The target was molybdopterin-guanine dinucleotide biosynthesis protein B from Desulfobacca acetoxidans.

Target sequence: MTESPEYYGNMDCSGGLSRLKAVAVVGPSNCGKTELICRLLKLYNQQGLRVAAVKHSHKAIEVDRAGKDTWRFRQAGAQAVALATRGMLQITQVCRDDPPVATVLAALPSDLDFVLIEGYKSSLLPKLVFLPSEEILSYLPEYSSIIAFISGVVVDTPLPLFSREQVPEIGAFILRWLNLKWPV

Starting minibinder sequence: MSAEELLQMLKNQLRKYAKEMGYDFDDVFQAYQRISGRDEAQTKQHVAGMSAKEVDRVHVQFIRDLMNQ

Here is the predicted structure of the unmutated complex.
């Protein structure tokens, strides 16, 4: 009996639901989301965790350089292209609409410890929310499933509050929330 | 909000989550009942008197428990 290579989650005692673990980081443009995610990725990688990162953008972004073979394949009508090389695989797929988070997660490797997501602010994924000022209430109606705030100012909240410089503390919080342990 | 309205709010959150993750809502709601230990009627009683923010916390706790199965 052969196992399917298209397995993108393991259904188990949850009655057929995936056990994929993911946490989103959301907030206004240029608030430090990407920098925090990069610092977290470095921390987790140094500790031996396998973590993927996803960026969601509403902007139409050209992901390939004009004149490259894969770019030319897309201009000629390919609905997907791949570049396979030693140690690296790049896949680009055409989507009709903004891809839902499930589509993105299904395309990731199956042996990840968890996923960090920049964006998908309207989703019900658990979120760390950047609060760049004392305007916390203006963001609460837009965000569900908040598990912590990241802010440079004091905020009155029952939820955990971190400054964006507290990378080890944020990293530990995410693992604890996901019931994961540091491997070392 | 009435208890019924709060129950429907929670179910709508579970419905949205199911759609986002590519799950069937019936499977998600069955998982919620199993994991929380509450059937639909017990859930209605559980959320009665909550604010919308408190109902969101019920959903967040379910997502956490589901991920940690």
């Amino acid at each position: 009996m052969t196992e399917s290579p298209e397995y993108y989650g393991n259904m188990d005692c949850s009655g057929g639901l995936s056990r994929l673990k993911a946490v989103a980081v959301v907030g206004p443009s240029n608030c430090g989301k990407t920098e925090l995610i990069c610092r977290l990725l470095k921390l987790y990688n140094q500790q031996g965790l396998r973590v993927a990162a996803v960026k969601h953008s509403h902007k139409a972004i050209e992901v390939d350089r004009a004149g490259k073979d894969t770019w030319r394949f897309r201009q000629a009508g390919a609905q997907a292209v791949a570049l396979a090389t030693r140690g690296m695989l790049q896949i680009t797929q055409v989507c009709r609409d903004d891809p839902p988070v499930a589509t993105v997660l299904a395309a990731l490797p199956s042996d990840l410890d968890f996923v960090l997501i920049e964006g998908y602010k309207s989703s019900l994924l658990p979120k760390l929310v950047f609060l760049p000022s004392e305007e916390i209430l203006s963001y609460l109606p837009e965000y569900s499933s908040i598990i912590a705030f990241i802010s440079g100012v004091v905020v009155d909240t029952p939820l955990p509050l971190f400054s964006r410089e507290q990378v080890p503390e944020i990293g530990a919080f995410i693992l604890r929330w996901l019931n994961l342990k540091w491997p070392v | 909000m009435s208890a019924e309205e709060l129950l429907q709010m929670l179910k709508n959150q579970l419905r949205k989550y199911a759609k986002e993750m590519g799950y069937d809502f019936d499977d998600v709601f069955q998982a919620y009942q199993r994991i929380s230990g509450r059937d639909e009627a017990q859930t209605k009683q559980h959320v009665a008197g909550m604010s919308a923010k408190e109902v969101d916390r019920v959903h967040v706790q379910f997502i956490r428990d589901l991920m940690n199965q």

Every structure here was predicted, and every binding outcome was inferred from those models rather than measured.

## Mutant 1

The binder received Glu20→Asp, Arg57→Phe, Val60→Trp and Leu66→Tyr. Glu20, in helix 1, had hydrogen-bonded to the backbone of target Ala102 and Leu124. In helix 4, Arg57 had bonded to the target's Ile146 backbone, Val60 had touched its Ser145 and Trp177, and Leu66 its Leu17.

The combination was predicted to be strongly deleterious, leaving the starting design as the incumbent. No reliable binding mode emerged. The aromatic rings may have overcrowded helix 4's contact face, but no single mutation could be blamed.

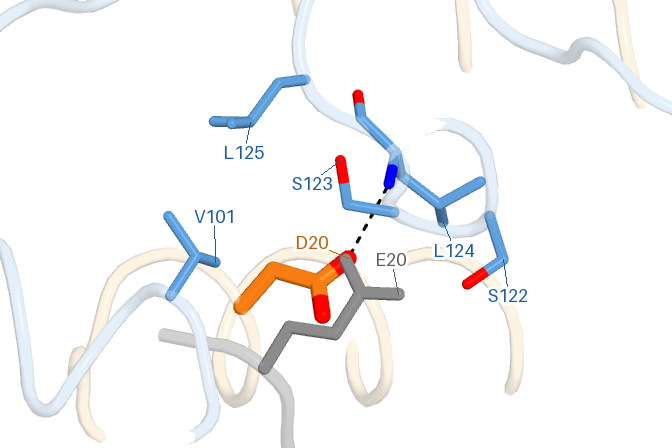
Glu20→Asp (old side chain gray, new orange), with target Val101 and Ser122 to Leu125 in blue. Dashes in these pictures mark polar contacts in a single prediction; only those that persist from model to model count as bonds in the text.

## Mutant 2

Tyr17→Val replaced a helix 1 ring that rested against target Leu124. The predicted effect was strongly deleterious. Valine still reached Leu124, but the binder shifted, and its Gln13 and Tyr23 lost target Leu124 and Leu17, respectively. A short, branched side chain probably could not support the same seating.

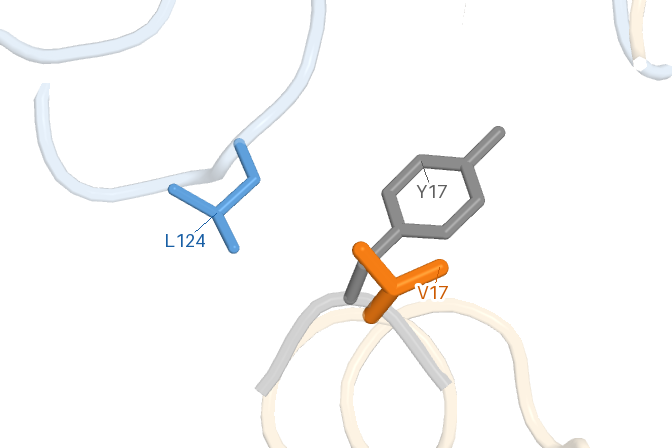
Tyr17→Val beside target Leu124.

## Mutant 3

Gln13→Leu, His46→Phe, His59→Phe and Met67→Gln came together. Gln13 and His59 had touched target Leu124, Met67 had met target Lys21 and Pro126, and His46 had no lasting target contact.

The set was predicted to be neutral and was not kept. Leu13 and Phe59 preserved the Leu124 packing, while Gln67 retained only Lys21. Gains and losses may have cancelled.

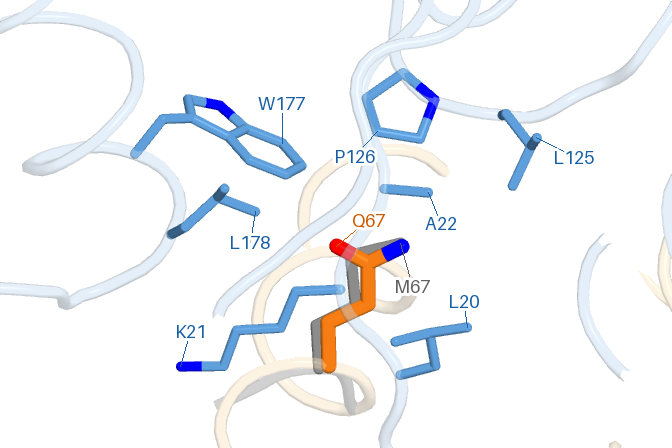
Met67→Gln near target Lys21, Pro126 and Trp177.

## Mutant 4

Phe29→Leu altered a helix 2 residue with no persistent target contact. It was predicted to be beneficial, and this mutant became the incumbent. Leucine did not engage the target either, so contacts did not explain the gain; a better fit within the binder's own fold was one possibility.

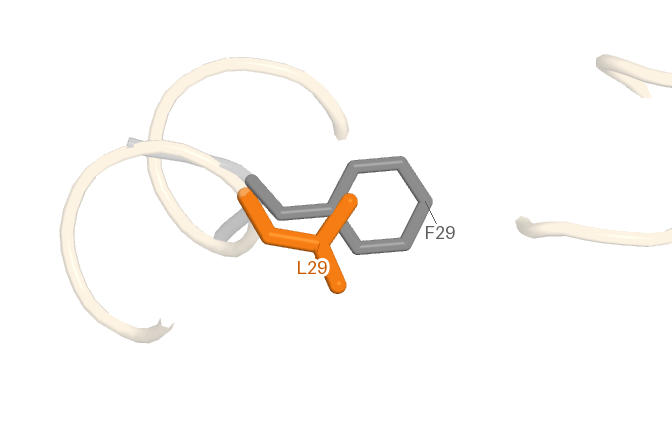
Phe29→Leu, with no target residue near enough to draw.

## Mutant 5

Tyr17→Phe removed the hydroxyl from the ring lying against target Leu124. The prediction was deleterious. Phenylalanine maintained that packing, so the contacts offered no clear cause. Taken with the valine result, this suggested that both the ring and its hydroxyl mattered.

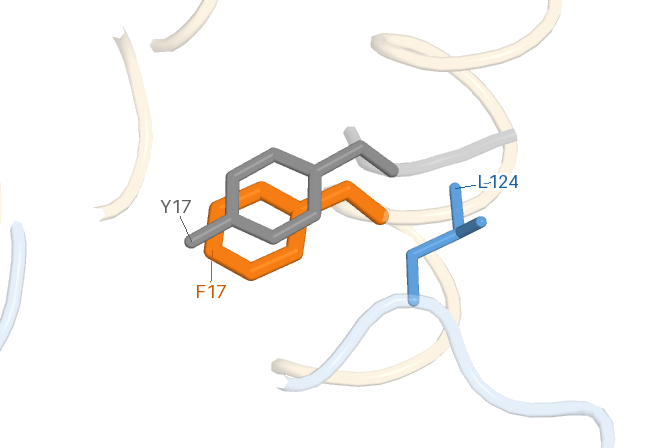
Tyr17→Phe next to target Leu124.

## Mutant 6

Gln13→Leu was tested alone, at a helix 1 position that only grazed target Leu124. Predicted to be neutral, it was set aside. Leucine made fuller contact with Leu124, as suits two nonpolar side chains, but binder Met21 lost target Leu105, perhaps offsetting any gain.

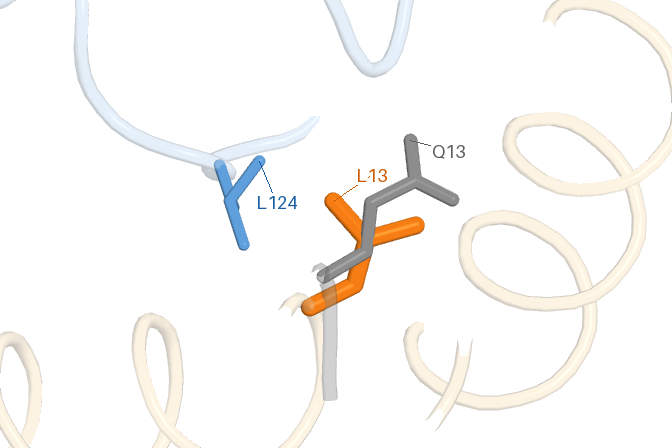
Gln13→Leu alongside target Leu124.

## Mutant 7

This mutant combined Lys16→Arg, Arg57→Gln, Val60→Gly and Arg64→Val. The basic residues had hydrogen-bonded to the target backbone: Lys16 at Ser122, Arg57 at Ile146, and Arg64 at Arg176 and Trp177. Val60 had lain against target Ser145 and Trp177.

The outcome was predicted to be strongly deleterious, and the binder could not be placed with confidence. Valine cannot reproduce arginine's side-chain hydrogen bonds, and glycine tends to destabilize helices, so helix 4 plausibly lost its hold.

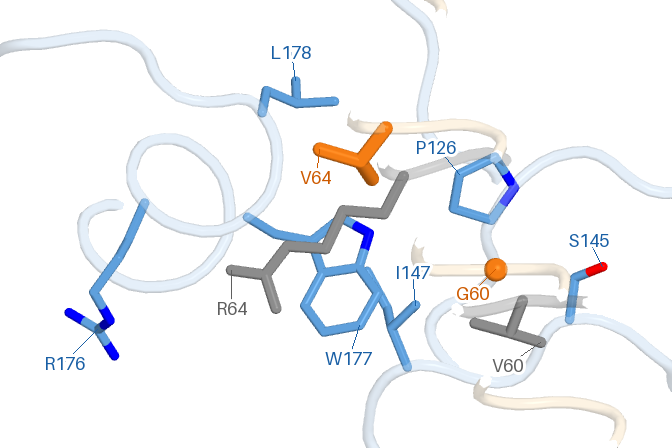
Arg64→Val and Val60→Gly near target Ser145, Arg176 and Trp177.

## Mutant 8

The mutations were Lys16→Leu, Tyr17→Phe, Tyr23→Gln and Asp56→Gly. Lys16 and Tyr17 had contacted target Leu124, while Lys16, Tyr23 and Asp56 had bonded to the target backbone at Ser122, Ser18 and Ser145, respectively.

Together they were predicted to be strongly deleterious. The binder moved and those hydrogen bonds disappeared: Leu16 only brushed Leu124, Gln23 met target Cys13, and Gly56 had no stable partner. The missing polar anchors probably added to the cost of Phe17.

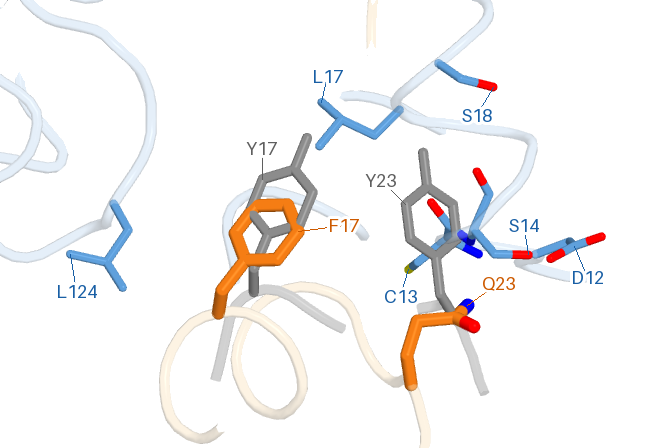
Tyr23→Gln and Tyr17→Phe with target Cys13, Leu17, Ser18 and Leu124.

## Mutant 9

Gly22→Glu changed a loop residue that skimmed target Ala102, while Asp27→Glu, Val28→Leu and Gln33→Met changed helix 2 residues lacking steady target contacts.

This combination was predicted to be beneficial, and all four mutations entered the incumbent. Glu22 now leaned on Ala102, and Leu28 reached target Leu17, which Glu27 lightly touched; Met33 stayed uninvolved. Longer side chains may have filled gaps at the interface, although none was tested separately.

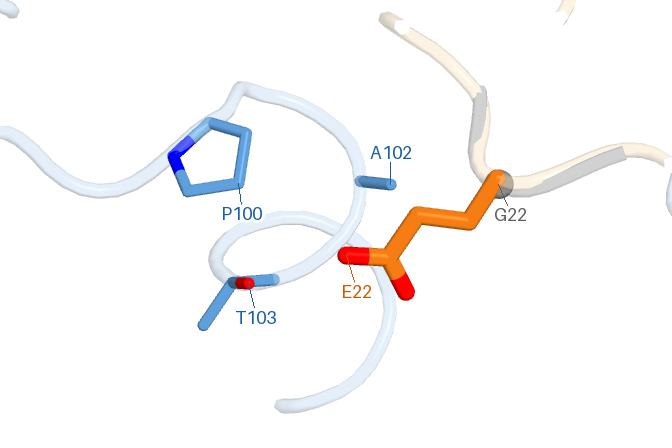
Gly22→Glu beside target Pro100, Ala102 and Thr103.

## Mutant 10

Glu22→Asp and Tyr23→Trp in the loop accompanied Arg57→Ile and Leu66→Ile in helix 4. Glu22 had touched target Ala102, and Tyr23 and Leu66 target Leu17. Tyr23 and Arg57 had also bonded to the target backbone at Ser18 and Ile146.

A strongly deleterious effect was predicted. Asp22 scarcely reached Ala102, Trp23 lay against target Cys13 instead, and neither isoleucine held a target contact. Weakening both regions at once probably accounted for the drop.

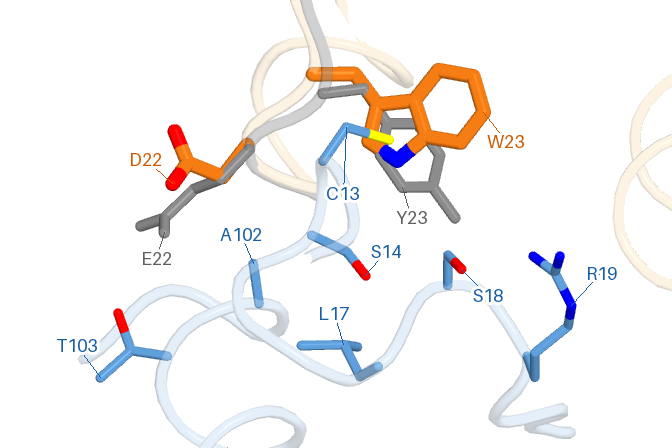
Tyr23→Trp and Glu22→Asp with target Cys13, Leu17, Ser18 and Ala102.

## Mutant 11

Leu28→Glu put a charge where helix 2 met target Leu17. The mutation was predicted to be deleterious. Glutamate formed a salt bridge with target Arg19, but both it and binder Tyr23 lost Leu17. The ion pair apparently did not repay the lost hydrophobic packing.

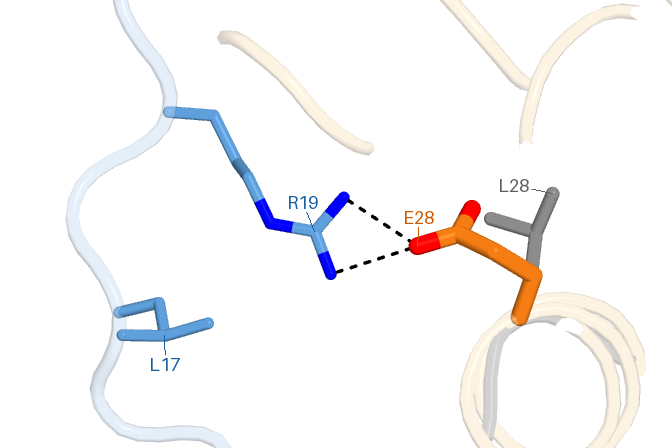
Leu28→Glu with target Leu17 and Arg19.

## Mutant 12

Gln13→Leu and Met67→Gln returned, now with Gln42→Glu and Thr43→Val in helix 3. Gln13 had contacted target Leu124, and Met67 target Lys21 and Pro126; the helix 3 pair had no regular target partners.

The set was predicted to be beneficial and was carried forward. Leu13 kept Leu124, Gln67 kept only Lys21, and Glu42 and Val43 stayed off the interface. These contacts did not explain the gain. Since the returning mutations had appeared in neutral mutants, helix 3 or the changed background may have contributed.

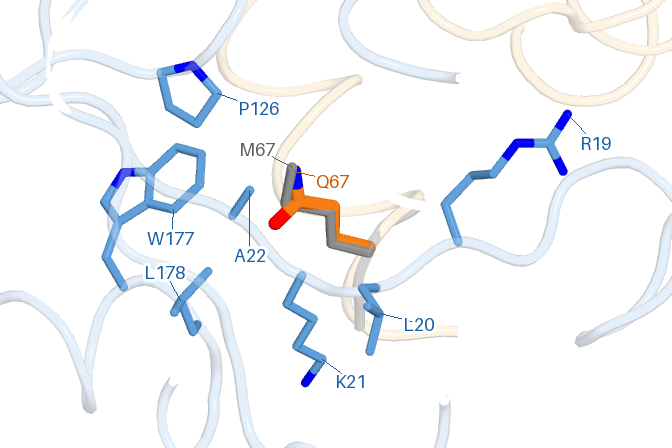
Met67→Gln among target Arg19, Lys21, Pro126 and Trp177.

## Mutant 13

Gln67→Leu exchanged the amide touching target Lys21 for a branched hydrocarbon. In the prediction this was deleterious, although leucine still touched Lys21. A flexible, polar side chain may have better suited the end of helix 4, beside a charged lysine.

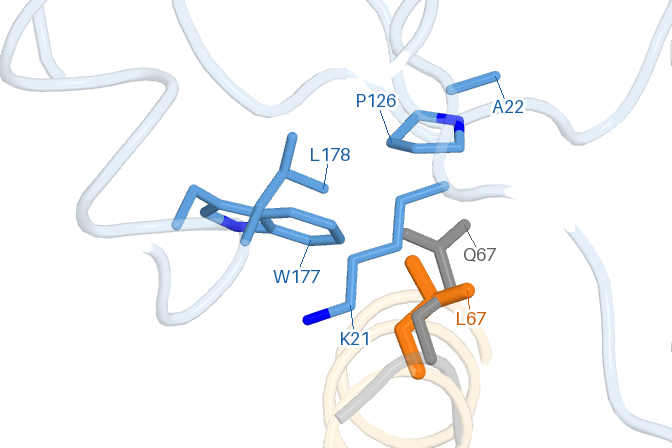
Gln67→Leu near target Lys21, Pro126 and Trp177.

## Mutant 14

Lys16→Arg, Tyr17→Leu, Glu20→Gln and Asp26→Gly were combined. The first three positions had all engaged target Leu124, with Lys16 also bonding to the target's Ser122 backbone; Asp26 had no sustained target contact.

The mutant was predicted to be strongly deleterious. Gln20 took over the Ser122 bond from position 16, and binder Met21 and Glu22 lost their backbone hydrogen bonds to target Arg19. Removing Tyr17 was a plausible contributor, given the earlier single mutations there.

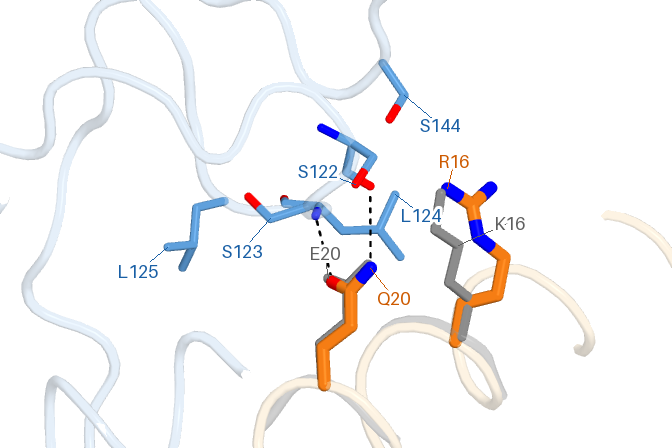
Glu20→Gln and Lys16→Arg beside target Ser122, Ser123 and Leu124.

## Mutant 15

Glu22→Gln removed the charge from a loop residue that touched target Ala102 and shared a backbone hydrogen bond with target Arg19. The change was predicted to be neutral, so Glu22 stayed. Glutamine preserved both interactions and added a hydrogen bond to target Thr103. Reach seemed to matter more here than charge.

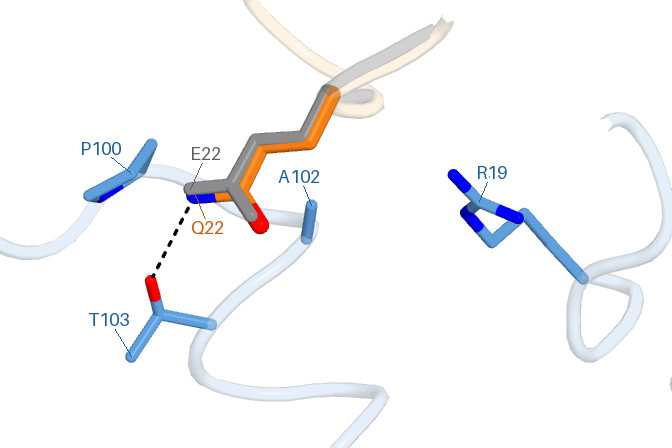
Glu22→Gln with target Arg19, Ala102 and Thr103.

## Mutant 16

This mutant carried Tyr17→Phe, Glu20→Asp, Tyr23→Phe and Ile63→Met. Tyr17 and Glu20 had engaged target Leu124, Tyr23 had bonded to the target's Leu17 backbone and touched its Arg19, and Ile63 had brushed target Pro126 and nearby residues.

Though chemically conservative, the set was predicted to be strongly deleterious. Phe17 and Asp20 kept their contacts and Met63 settled against Pro126, but the binder shifted and Phe23 disengaged. The Tyr23 hydroxyl may have anchored the loop, although Phe17 had been costly even alone.

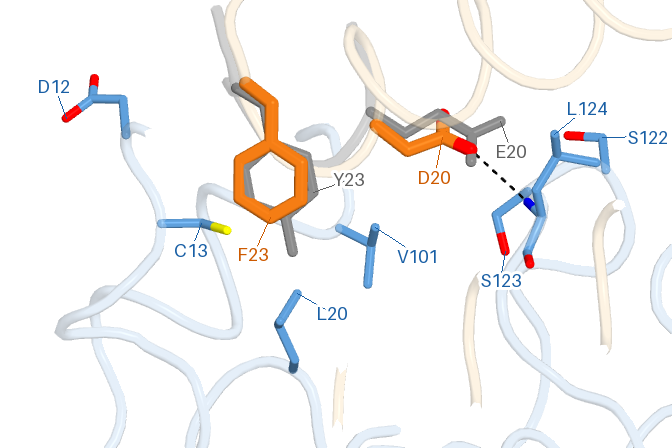
Glu20→Asp and Tyr23→Phe near target Cys13, Val101, Ser123 and Leu124.

## Mutant 17

Arg57→Gln shortened a helix 4 residue bonded to the backbone of target Ile146. The predicted effect was neutral, and the incumbent stood. Glutamine made the same bond, and binder Val60 regained target Trp177. Hydrogen bonding apparently sufficed at position 57 without a positive charge.

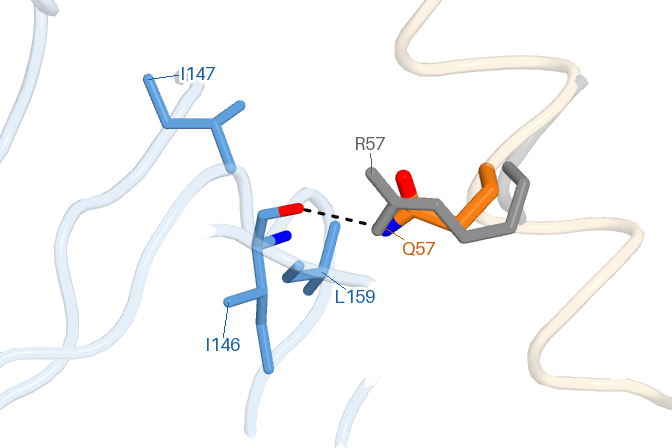
Arg57→Gln beside target Ile146, Ile147 and Leu159.

## Mutant 18

Met21→Asp, Arg34→Asn, Arg64→Trp and Leu66→Thr were introduced together. Met21 had lain against target Arg19 and Val101, Arg64 had bonded to the backbone of target Arg176 and Trp177, and Leu66 had touched target Leu17. Arg34 had no stable target partner in the incumbent.

The result was predicted to be strongly deleterious, with no dependable placement of the binder. Polar residues at hydrophobic contacts and the removal of Arg64's hydrogen bonds were both possible causes.

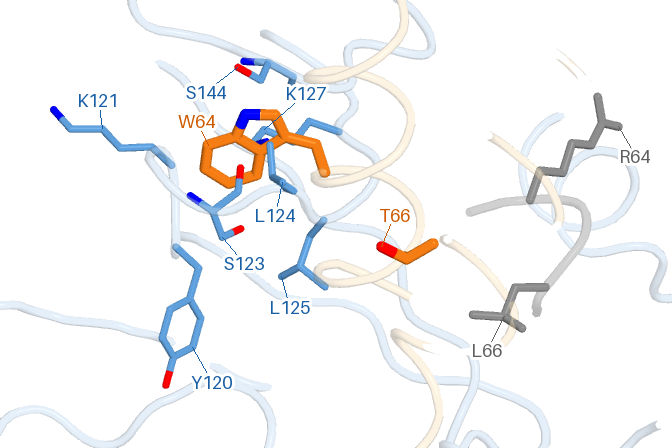
Arg64→Trp and Leu66→Thr, overlaid on the incumbent's pose, with target Tyr120, Leu124 and Ser144 among the residues drawn.

## What the target favored

Mutant 12 was the best design overall, predicted to be far better than the start. It carried Gln13→Leu, Gly22→Glu, Asp27→Glu, Val28→Leu, Phe29→Leu, Gln33→Met, Gln42→Glu, Thr43→Val and Met67→Gln.

Final sequence: MSAEELLQMLKNLLRKYAKEMEYDFDELLQAYMRISGRDEAEVKQHVAGMSAKEVDRVHVQFIRDLQNQ

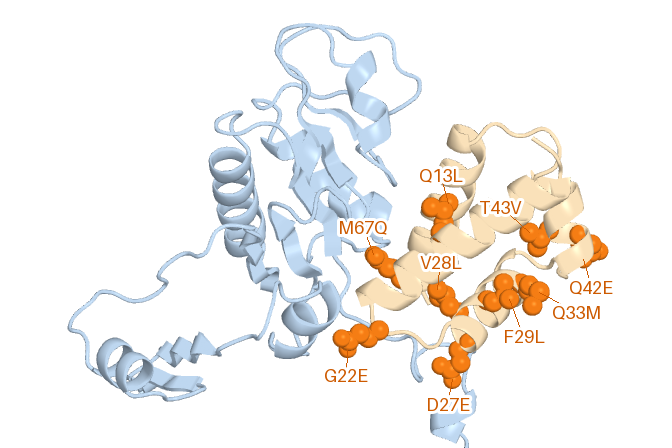
The final complex, with the target pale blue, the binder pale orange and side chains differing from the start as orange spheres.

The predictions favored a binder that surrounded target Leu124 with positions 13, 16, 17 and 59. Tyrosine at 17 was the clearest preference, whereas 13 accepted glutamine or leucine. Around this patch, binder Lys16, Glu20, Tyr23, Asp56, Arg57 and Arg64 hydrogen-bonded to the target backbone. Glutamine served about equally at 57; the others were changed only in groups, so their individual importance remained uncertain.

Elsewhere on the binder, the best models had Met21 against target Arg19 and Val101, glutamate or glutamine at 22 against target Ala102, Val60 against target Ser145, and Leu66 against target Leu17. They preferred glutamine to leucine at 67 and, away from the interface, leucine to phenylalanine at 29. They disfavored replacing Tyr17, trading leucine at 28 for a salt bridge, and changing several backbone-binding residues at once.